User: An arginine on a helix of a bacterial plasmid stabilization protein hydrogen-bonds to the backbone of both CDR1 and CDR3 in a nanobody design.

The target is: MNIVLHKDFIKAYKKLRSAQREKFKERRNLFLENPFHPILHNHSLQGRFYGYRSINVAGDLRVIYKMISEDTCLFVTIDTHSNLYQ

The starting nanobody is: QVQLQESGGGLVQAGGSLKLSCTASGLTSNILALGWFRQIARKKREFVASIRTKTGSTNYLDSVKGRFIISRDDAKNTLYLQMNSLKPEDTAVYYCAADDIGGSPGDPDTYDYWGQGTQVTVSS

The predicted pose of the binder on its target:
Amino acid sequence: MNIVLHKDFIKAYKKLRSAQREKFKERRNLFLENPFHPILHNHSLQGRFYGYRSINVAGDLRVIYKMISEDTCLFVTIDTHSNLYQ
Amino acid sequence: QVQLQESGGGLVQAGGSLKLSCTASGLTSNILALGWFRQIARKKREFVASIRTKTGSTNYLDSVKGRFIISRDDAKNTLYLQMNSLKPEDTAVYYCAADDIGGSPGDPDTYDYWGQGTQVTVSS
């Protein structure tokens, strides 16, 4: 599994607190080993994010992504659930 | 925490060779790739080469393929760039960098940790 980062993901990531960044790296490593590990709560999204998936990072922090090929995914953004759906 | 220190830069004649070293400390399993970038005055940092820490897979800027070789020595925590057949166009400050975010190896925005840089000057 390969990850490509959207520029919006990079912008959002750089606004995170240090603890949130460390949590992302832990969950990113888990995602690379097993994208459907139960702790990630990987699921399809509806509404404005139709065609994308979500994984949990910490608390209400989520990564929104989609598959762009069989072995490559695009991380589109990272933000809290409340910010994503306001 | 992650610290990177370049060495091995200098003045070399065109056609010559130079080997850069980058000593790294504080690397964790979160580091996905190590890379070399270069910067000519008043220009953006340009990707040169990278190596993935897990697989050893390498990527190169097209203009250096076949001339430059990235490698690492895990026992010494050292990243290398062997530069052969040097051209005046290779003159730049060379930076060692570590990617702990993930993504495209050529995108400097995915590298959070940078060394101080070492000057390489290739004379005609």
């Amino acid at each position: 599994m390969n990850i490509v980062l959207h520029k919006d993901f990079i912008k959002a990531y750089k606004k995170l607190r240090s603890a949130q960044r460390e949590k992302f790296k832990e969950r990113r490593n888990l995602f690379l080993e097993n994208p459907f590990h139960p702790i990630l709560h990987n699921h399809s999204l509806q509404g404005r994010f139709y065609g994308y998936r979500s994984i949990n990072v910490a608390g209400d922090l989520r990564v929104i992504y989609k598959m762009i090929s069989e072995d490559t995914c695009l991380f589109v953004t990272i933000d809290t659930h409340s910010n994503l759906y306001q | 925490q992650v610290q990177l220190q370049e060495s091995g830069g200098g003045l070399v004649q065109a056609g010559g060779s130079l080997k850069l070293s980058c000593t790294a400390s504080g690397l964790t399993s979160n580091i996905l790739a190590l890379g070399w970038f270069r910067q000519i005055a008043r220009k953006k940092r340009e990707f040169v080469a990278s190596i993935r820490t897990k697989t050893g897979s390498t990527n190169y800027l097209d203009s250096v393929k076949g001339r430059f070789i990235i490698s690492r020595d895990d026992a010494k925590n050292t990243l290398y760039l062997q530069m052969n057949s040097l051209k005046p166009e290779d003159t730049a400050v060379y930076y060692c960098a570590a990617d702990d975010i993930g993504g495209s190896p050529g995108d400097p925005d995915t590298y959070d940790y940078w060394g101080q840089g070492t000057q390489v000057t290739v004379s005609s």

What surrounds that arginine?

Expert: It is target R28, with each chain numbered sequentially rather than by an antibody scheme. The site also offers a hydrophobic patch (L5, I10, Y13) and basic side chains (K14, R21, K25). All structures and outcomes here are computed rather than measured, with each effect judged by comparing predicted interfaces.

User: What does S29P+P108I+D112E do to the nanobody?

Expert: It scores above the start and becomes the running best. Binder position 29 still grazes target N29, and 108 has no lasting contact either way. The longer acid at 112 brushes target Y13, R21 and now K25 instead of K14. These faint contacts do not explain the gain.

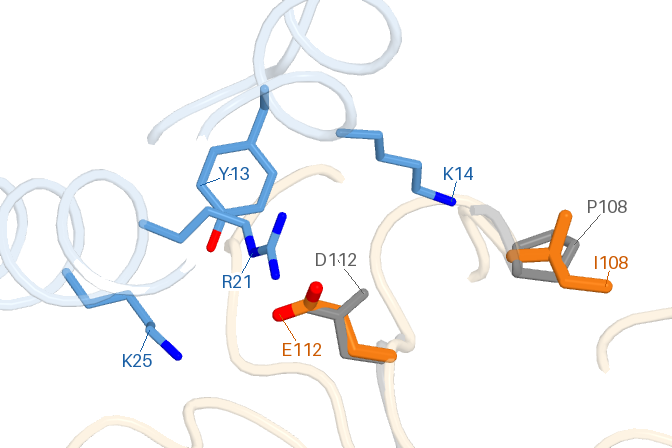
D112E and P108I, with old side chains gray, new ones orange, and target Y13, K14, R21 and K25 blue. These views use one predicted model apiece and draw its polar contacts as dashes; only those that persist from model to model count as bonds in the text.

User: What about I101Y, in CDR3?

Expert: This variant is far less likely to bind, by the model. Isoleucine rests on target L5 and Y13 while its backbone hydrogen-bonds to R28. With tyrosine the nanobody cannot be placed reliably, perhaps because the ring is too bulky.

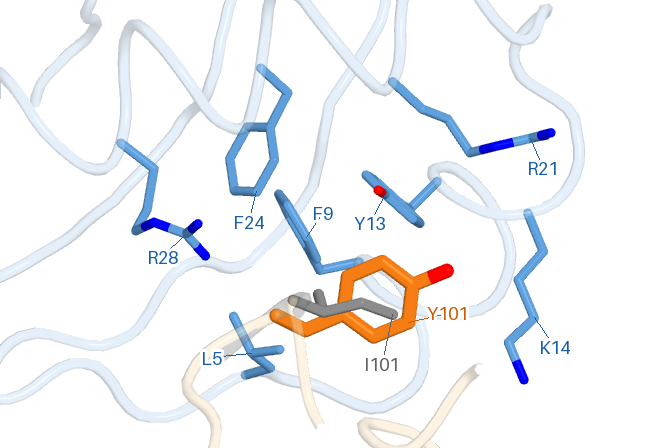
I101Y overlaid on the earlier pose, with target L5, Y13, F24 and R28.

User: And G102W beside it?

Expert: It scores far below the running best. Glycine only skims target L5 and R28, and tryptophan leaves the docking uncertain. The loop may need glycine's small size or flexibility.

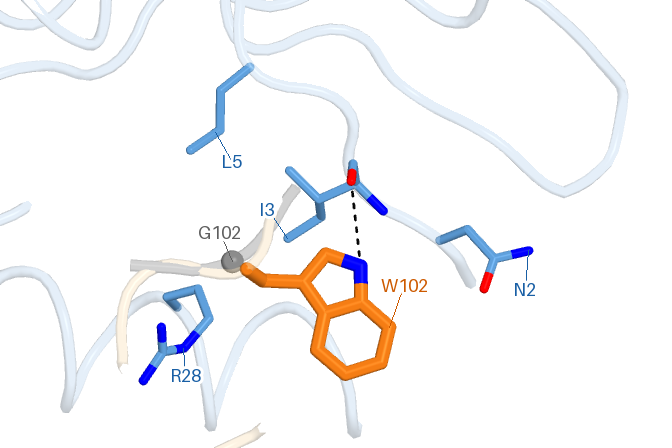
G102W with target I3, L5 and R28.

User: How does D100Y fare?

Expert: By the model, it is less likely to bind. Tyrosine keeps the packing against target K25 and the backbone bond to R28, but loses the K25 salt bridge. Elsewhere, binder E112 engages target Y13 while binder D109 loses its backbone bond to K14, so charge need not be the cause.

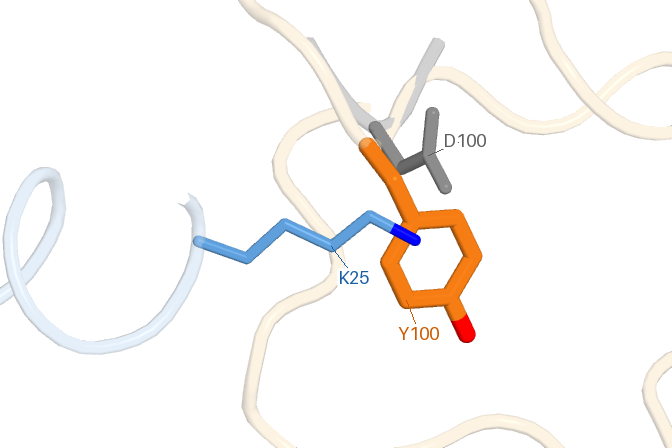
D100Y with target K25.

User: What comes of D99N+I101L+D109E?

Expert: This scores above the running best and replaces it. Leucine adds target I10 to the L5 and Y13 contacts, while position 109 gives up I10 and keeps its backbone bond to K14. Binder 99 stays out of steady contact, and binder N30 loses its backbone bond to R28. No single substitution can take the credit.

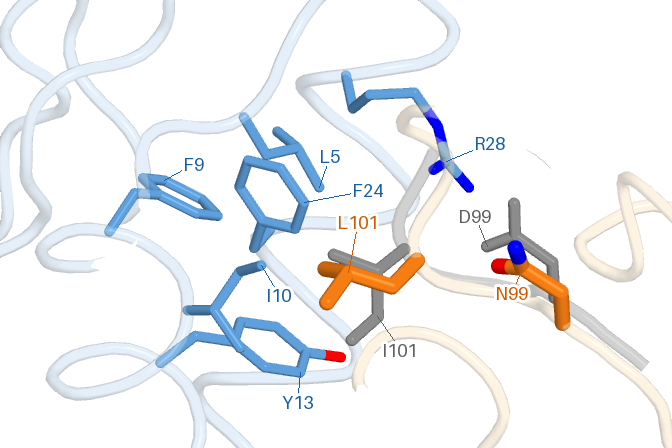
I101L and D99N with target L5, I10, Y13 and R28.

User: And G103E+D107L+T110P?

Expert: The model makes it far less likely to bind. Binder E103 pairs its backbone with the target strand at I3 and L5, P110 and E109 settle against I10, and E112 engages Y13 and K14. Binder 107 loses its light touch on I10, and L32 stops packing against R28. With so much gained, the contacts do not readily explain the drop.

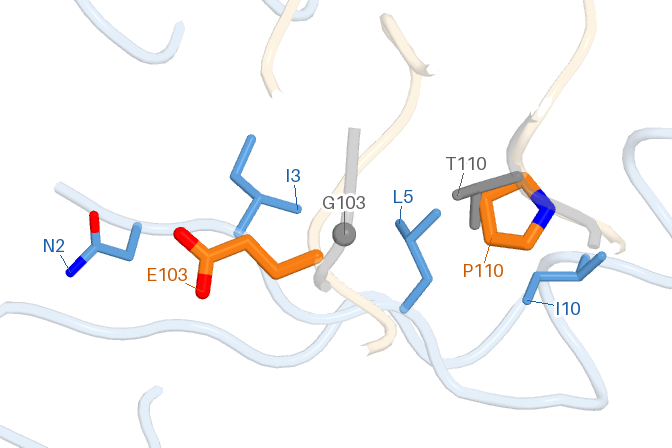
G103E and T110P with target I3, L5 and I10.

User: What if L101I restores the isoleucine?

Expert: It scores about level, and leucine stays. Contact with target I10 goes, while binder E112 gains a salt bridge to R21. Either aliphatic isomer seems to suit the patch.

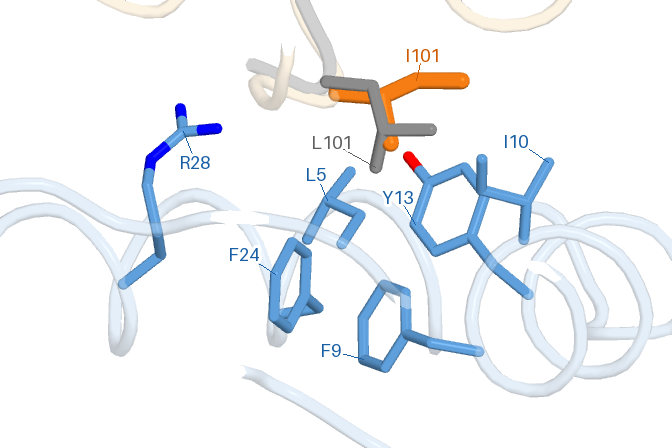
L101I with target L5, I10, Y13 and R28.

User: What does G103A do?

Expert: It scores far below the running best. Glycine lightly touches target I3 and L5, whereas alanine presses on L5. Added packing would not explain a loss, so the loop may need a backbone shape that favors glycine.

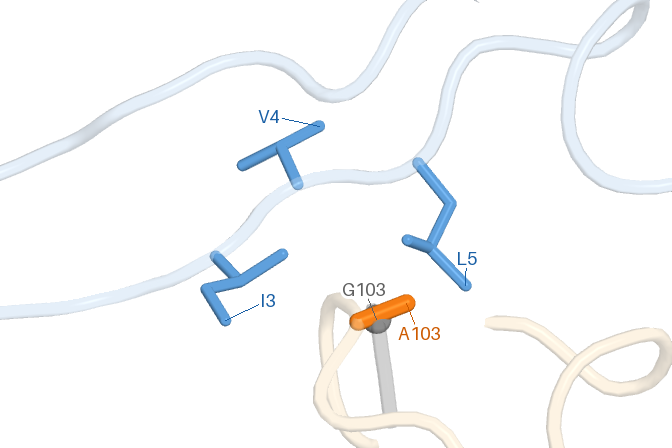
G103A with target I3, V4 and L5.

User: How about L101D?

Expert: Binding becomes far less likely, by the model. Leucine covers target L5, I10 and Y13, but aspartate yields no dependable arrangement. Burying a charge against that patch is probably costly.

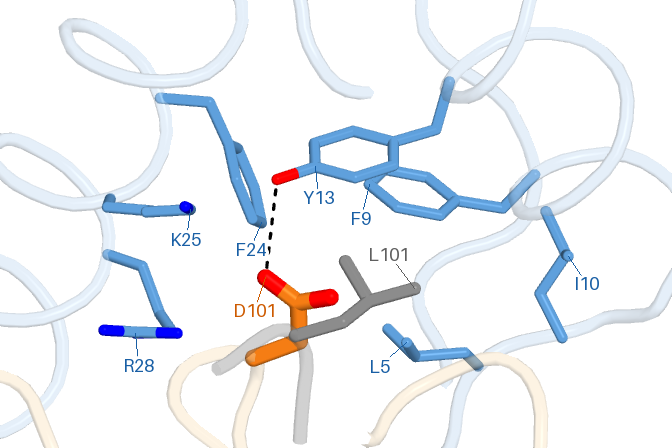
L101D with target L5, I10, Y13 and F24.

User: And D107W?

Expert: This variant scores below the running best. Aspartate only grazes target I10, while tryptophan lies against K7 and I10. Binder T110 also gains I10, but L32 loses its packing on target R28, suggesting that the new contacts come at CDR1's expense.

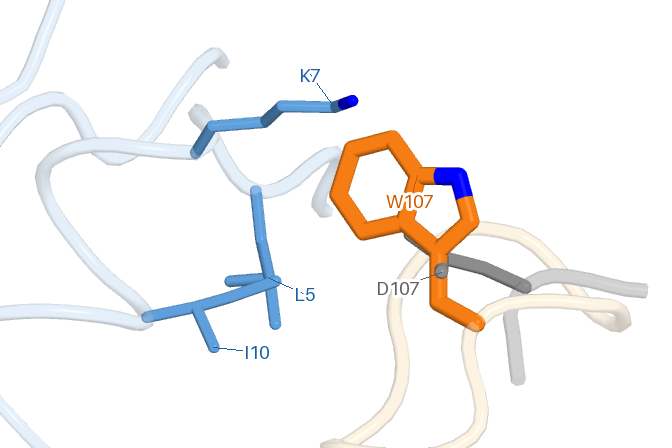
D107W with target L5, K7 and I10.

User: What happens with L32M+L101T+G103L?

Expert: It is far less likely to bind, by the model. The original leucines contact target R28 and the hydrophobic patch, and the variant has no trustworthy placement. Losing G103 could contribute, as G103A suggests, but the effects cannot be separated.

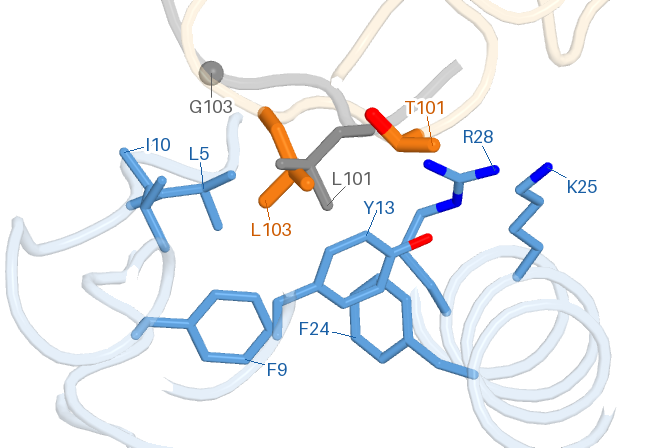
L101T and G103L with target L5, I10, Y13 and R28.

User: What about D100G?

Expert: It scores above the running best and is carried forward. Glycine gives up the packing and salt bridge with target K25 but keeps the backbone bond to R28. In CDR1, binder P29 gains a hydrogen bond to target N29, and binder N30 gains bonds to E22 and R28. Removing the side chain may let that loop settle closer.

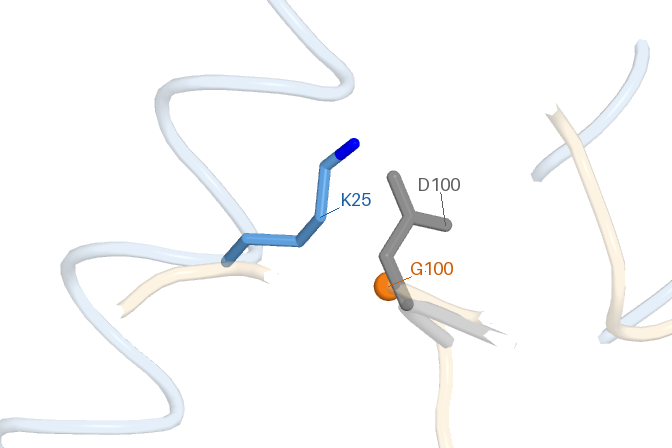
D100G with target K25.

User: How does L32V+G103D+Y113D compare?

Expert: The model rates it less likely to bind. The shorter valine hardly reaches target R28, binder D103 has no stable contact, and D113 loses tyrosine's hydrogen bonds to target E22 and K25. Any of these could contribute.

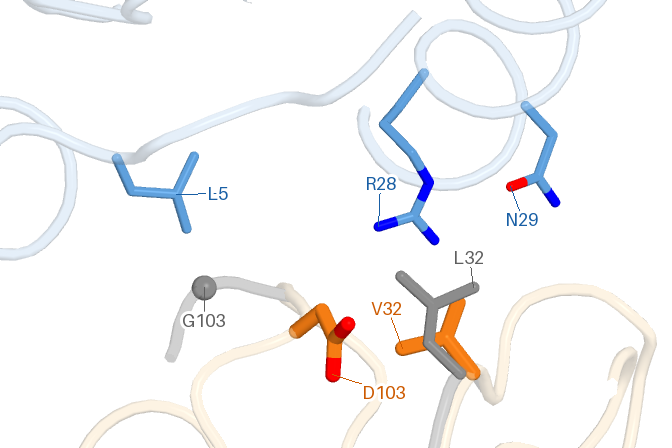
G103D and L32V with target L5, R28 and N29.

User: And L32F+E109P+E112T?

Expert: It scores far below the running best. Beforehand, binder L32 leans on target R28, E109 pairs with K14, and E112 pairs with R21 and K25. Afterwards the pose is unreliable. Removing both acids from a basic surface plausibly hurts, though phenylalanine may too.

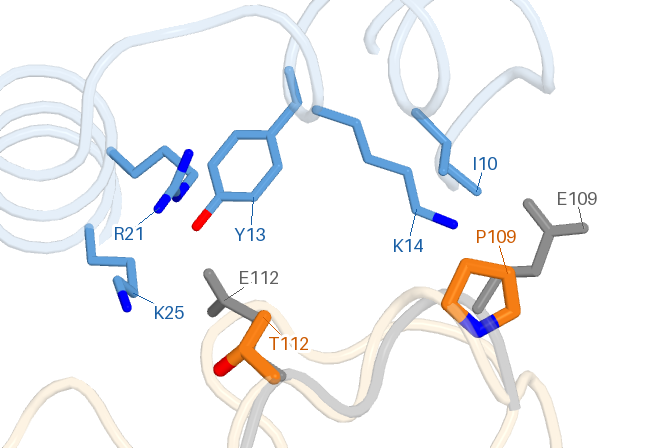
E112T and E109P overlaid on the earlier pose, with target Y13, K14, R21 and K25.

User: What does E112D do alone?

Expert: By the model, it is far less likely to bind. Aspartate keeps target Y13 and K25 but loses the R21 salt bridge. The bond from binder N30 to E22 and the salt bridge from binder E109 to K14 also go. Since the charge is unchanged, reach appears to matter.

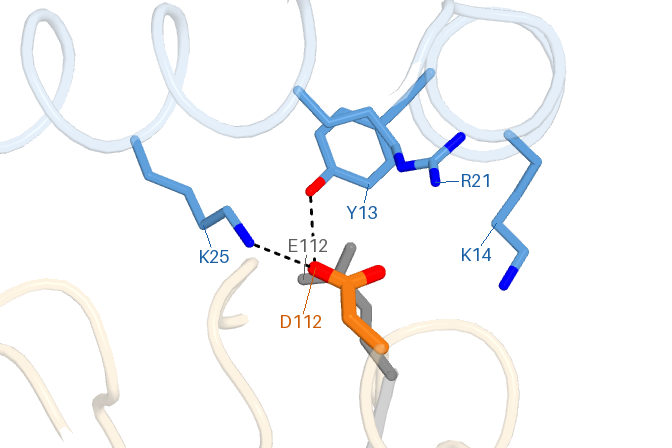
E112D with target Y13, K14, R21 and K25.

User: How about L101M?

Expert: It scores above the running best and takes its place. Methionine retains target L5, I10, Y13 and the backbone bond to R28, though not the F24 contact that leucine makes in this background. Binder T110 gains packing against I10. A flexible, unbranched chain may fit the patch more comfortably.

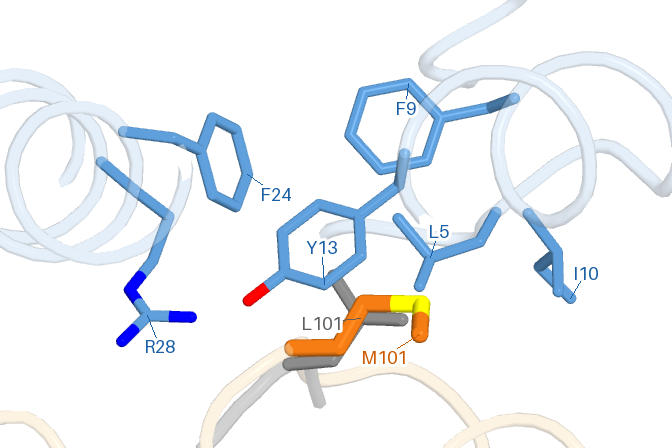
L101M with target L5, I10, Y13 and F24.

User: And Y113F?

Expert: It is about as likely to bind, by the model, so tyrosine stays. Without the hydroxyl, the hydrogen bonds to target E22 and K25 vanish and the ring merely brushes K25. Those bonds apparently add little.

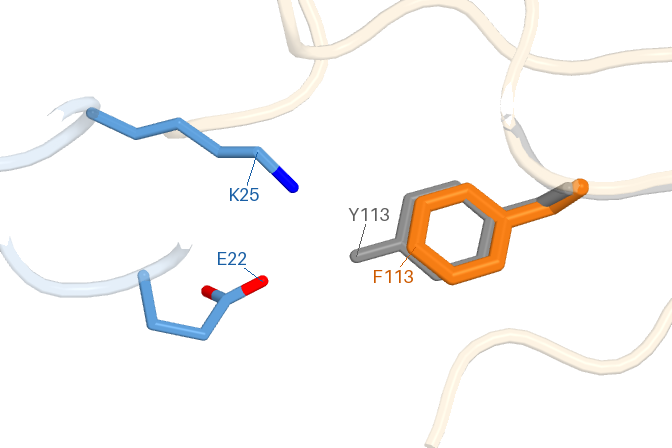
Y113F with target E22 and K25.

User: What does L32A do?

Expert: This scores far below the running best. Leucine lies against target R28, which alanine scarcely reaches. Binder M101 gains contact with K14, but N30 and E109 lose hydrogen bonds to target E22 and K14, respectively. Leucine's bulk probably supports the arginine and steadies the wider interface.

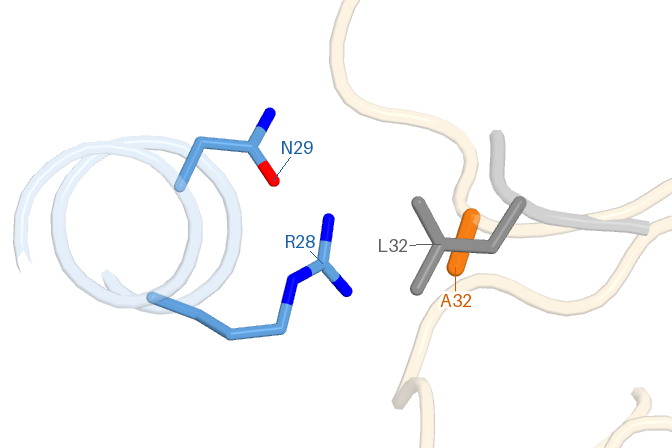
L32A with target R28 and N29.

User: Which design is best overall?

Expert: The one carrying S29P+D99N+D100G+I101M+P108I+D109E+D112E. It scores far above the start, and its predicted interface is confident.

Its sequence is: QVQLQESGGGLVQAGGSLKLSCTASGLTPNILALGWFRQIARKKREFVASIRTKTGSTNYLDSVKGRFIISRDDAKNTLYLQMNSLKPEDTAVYYCAANGMGGSPGDIETYEYWGQGTQVTVSS

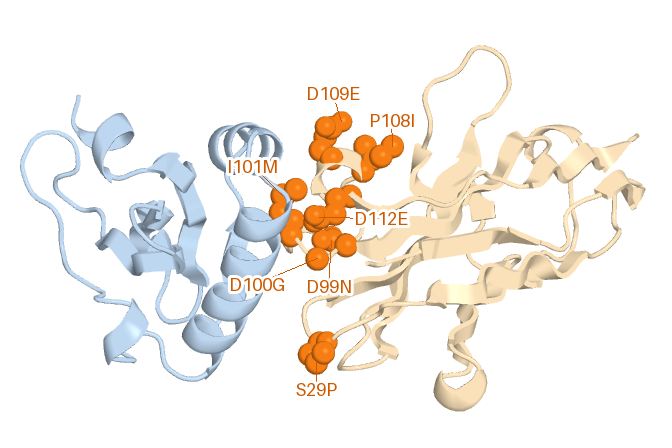
The final complex, with the target pale blue, the binder pale orange and side chains that differ from the start as orange spheres.

User: So what does this target want from a binder?

Expert: The predictions favor a nonpolar, nonaromatic side chain at binder 101 against target L5, I10 and Y13, with methionine ahead of leucine and isoleucine. Around target R28, they favor leucine at binder 32 and backbone hydrogen bonds from 30, 100 and 101. Glutamate at binder 112 has the length to pair with target R21 and K25 while contacting Y13. Binder E109 pairs with K14, though its contribution is never isolated, and the hydroxyl at 113 seems dispensable.

Glycine is preferred at binder 100, 102 and 103, at 100 even at the price of a salt bridge. The predictions disfavor tyrosine or aspartate at 101, shorter side chains at 32 or 112, tryptophan at 102 or 107, and as little as an added methyl group at 103.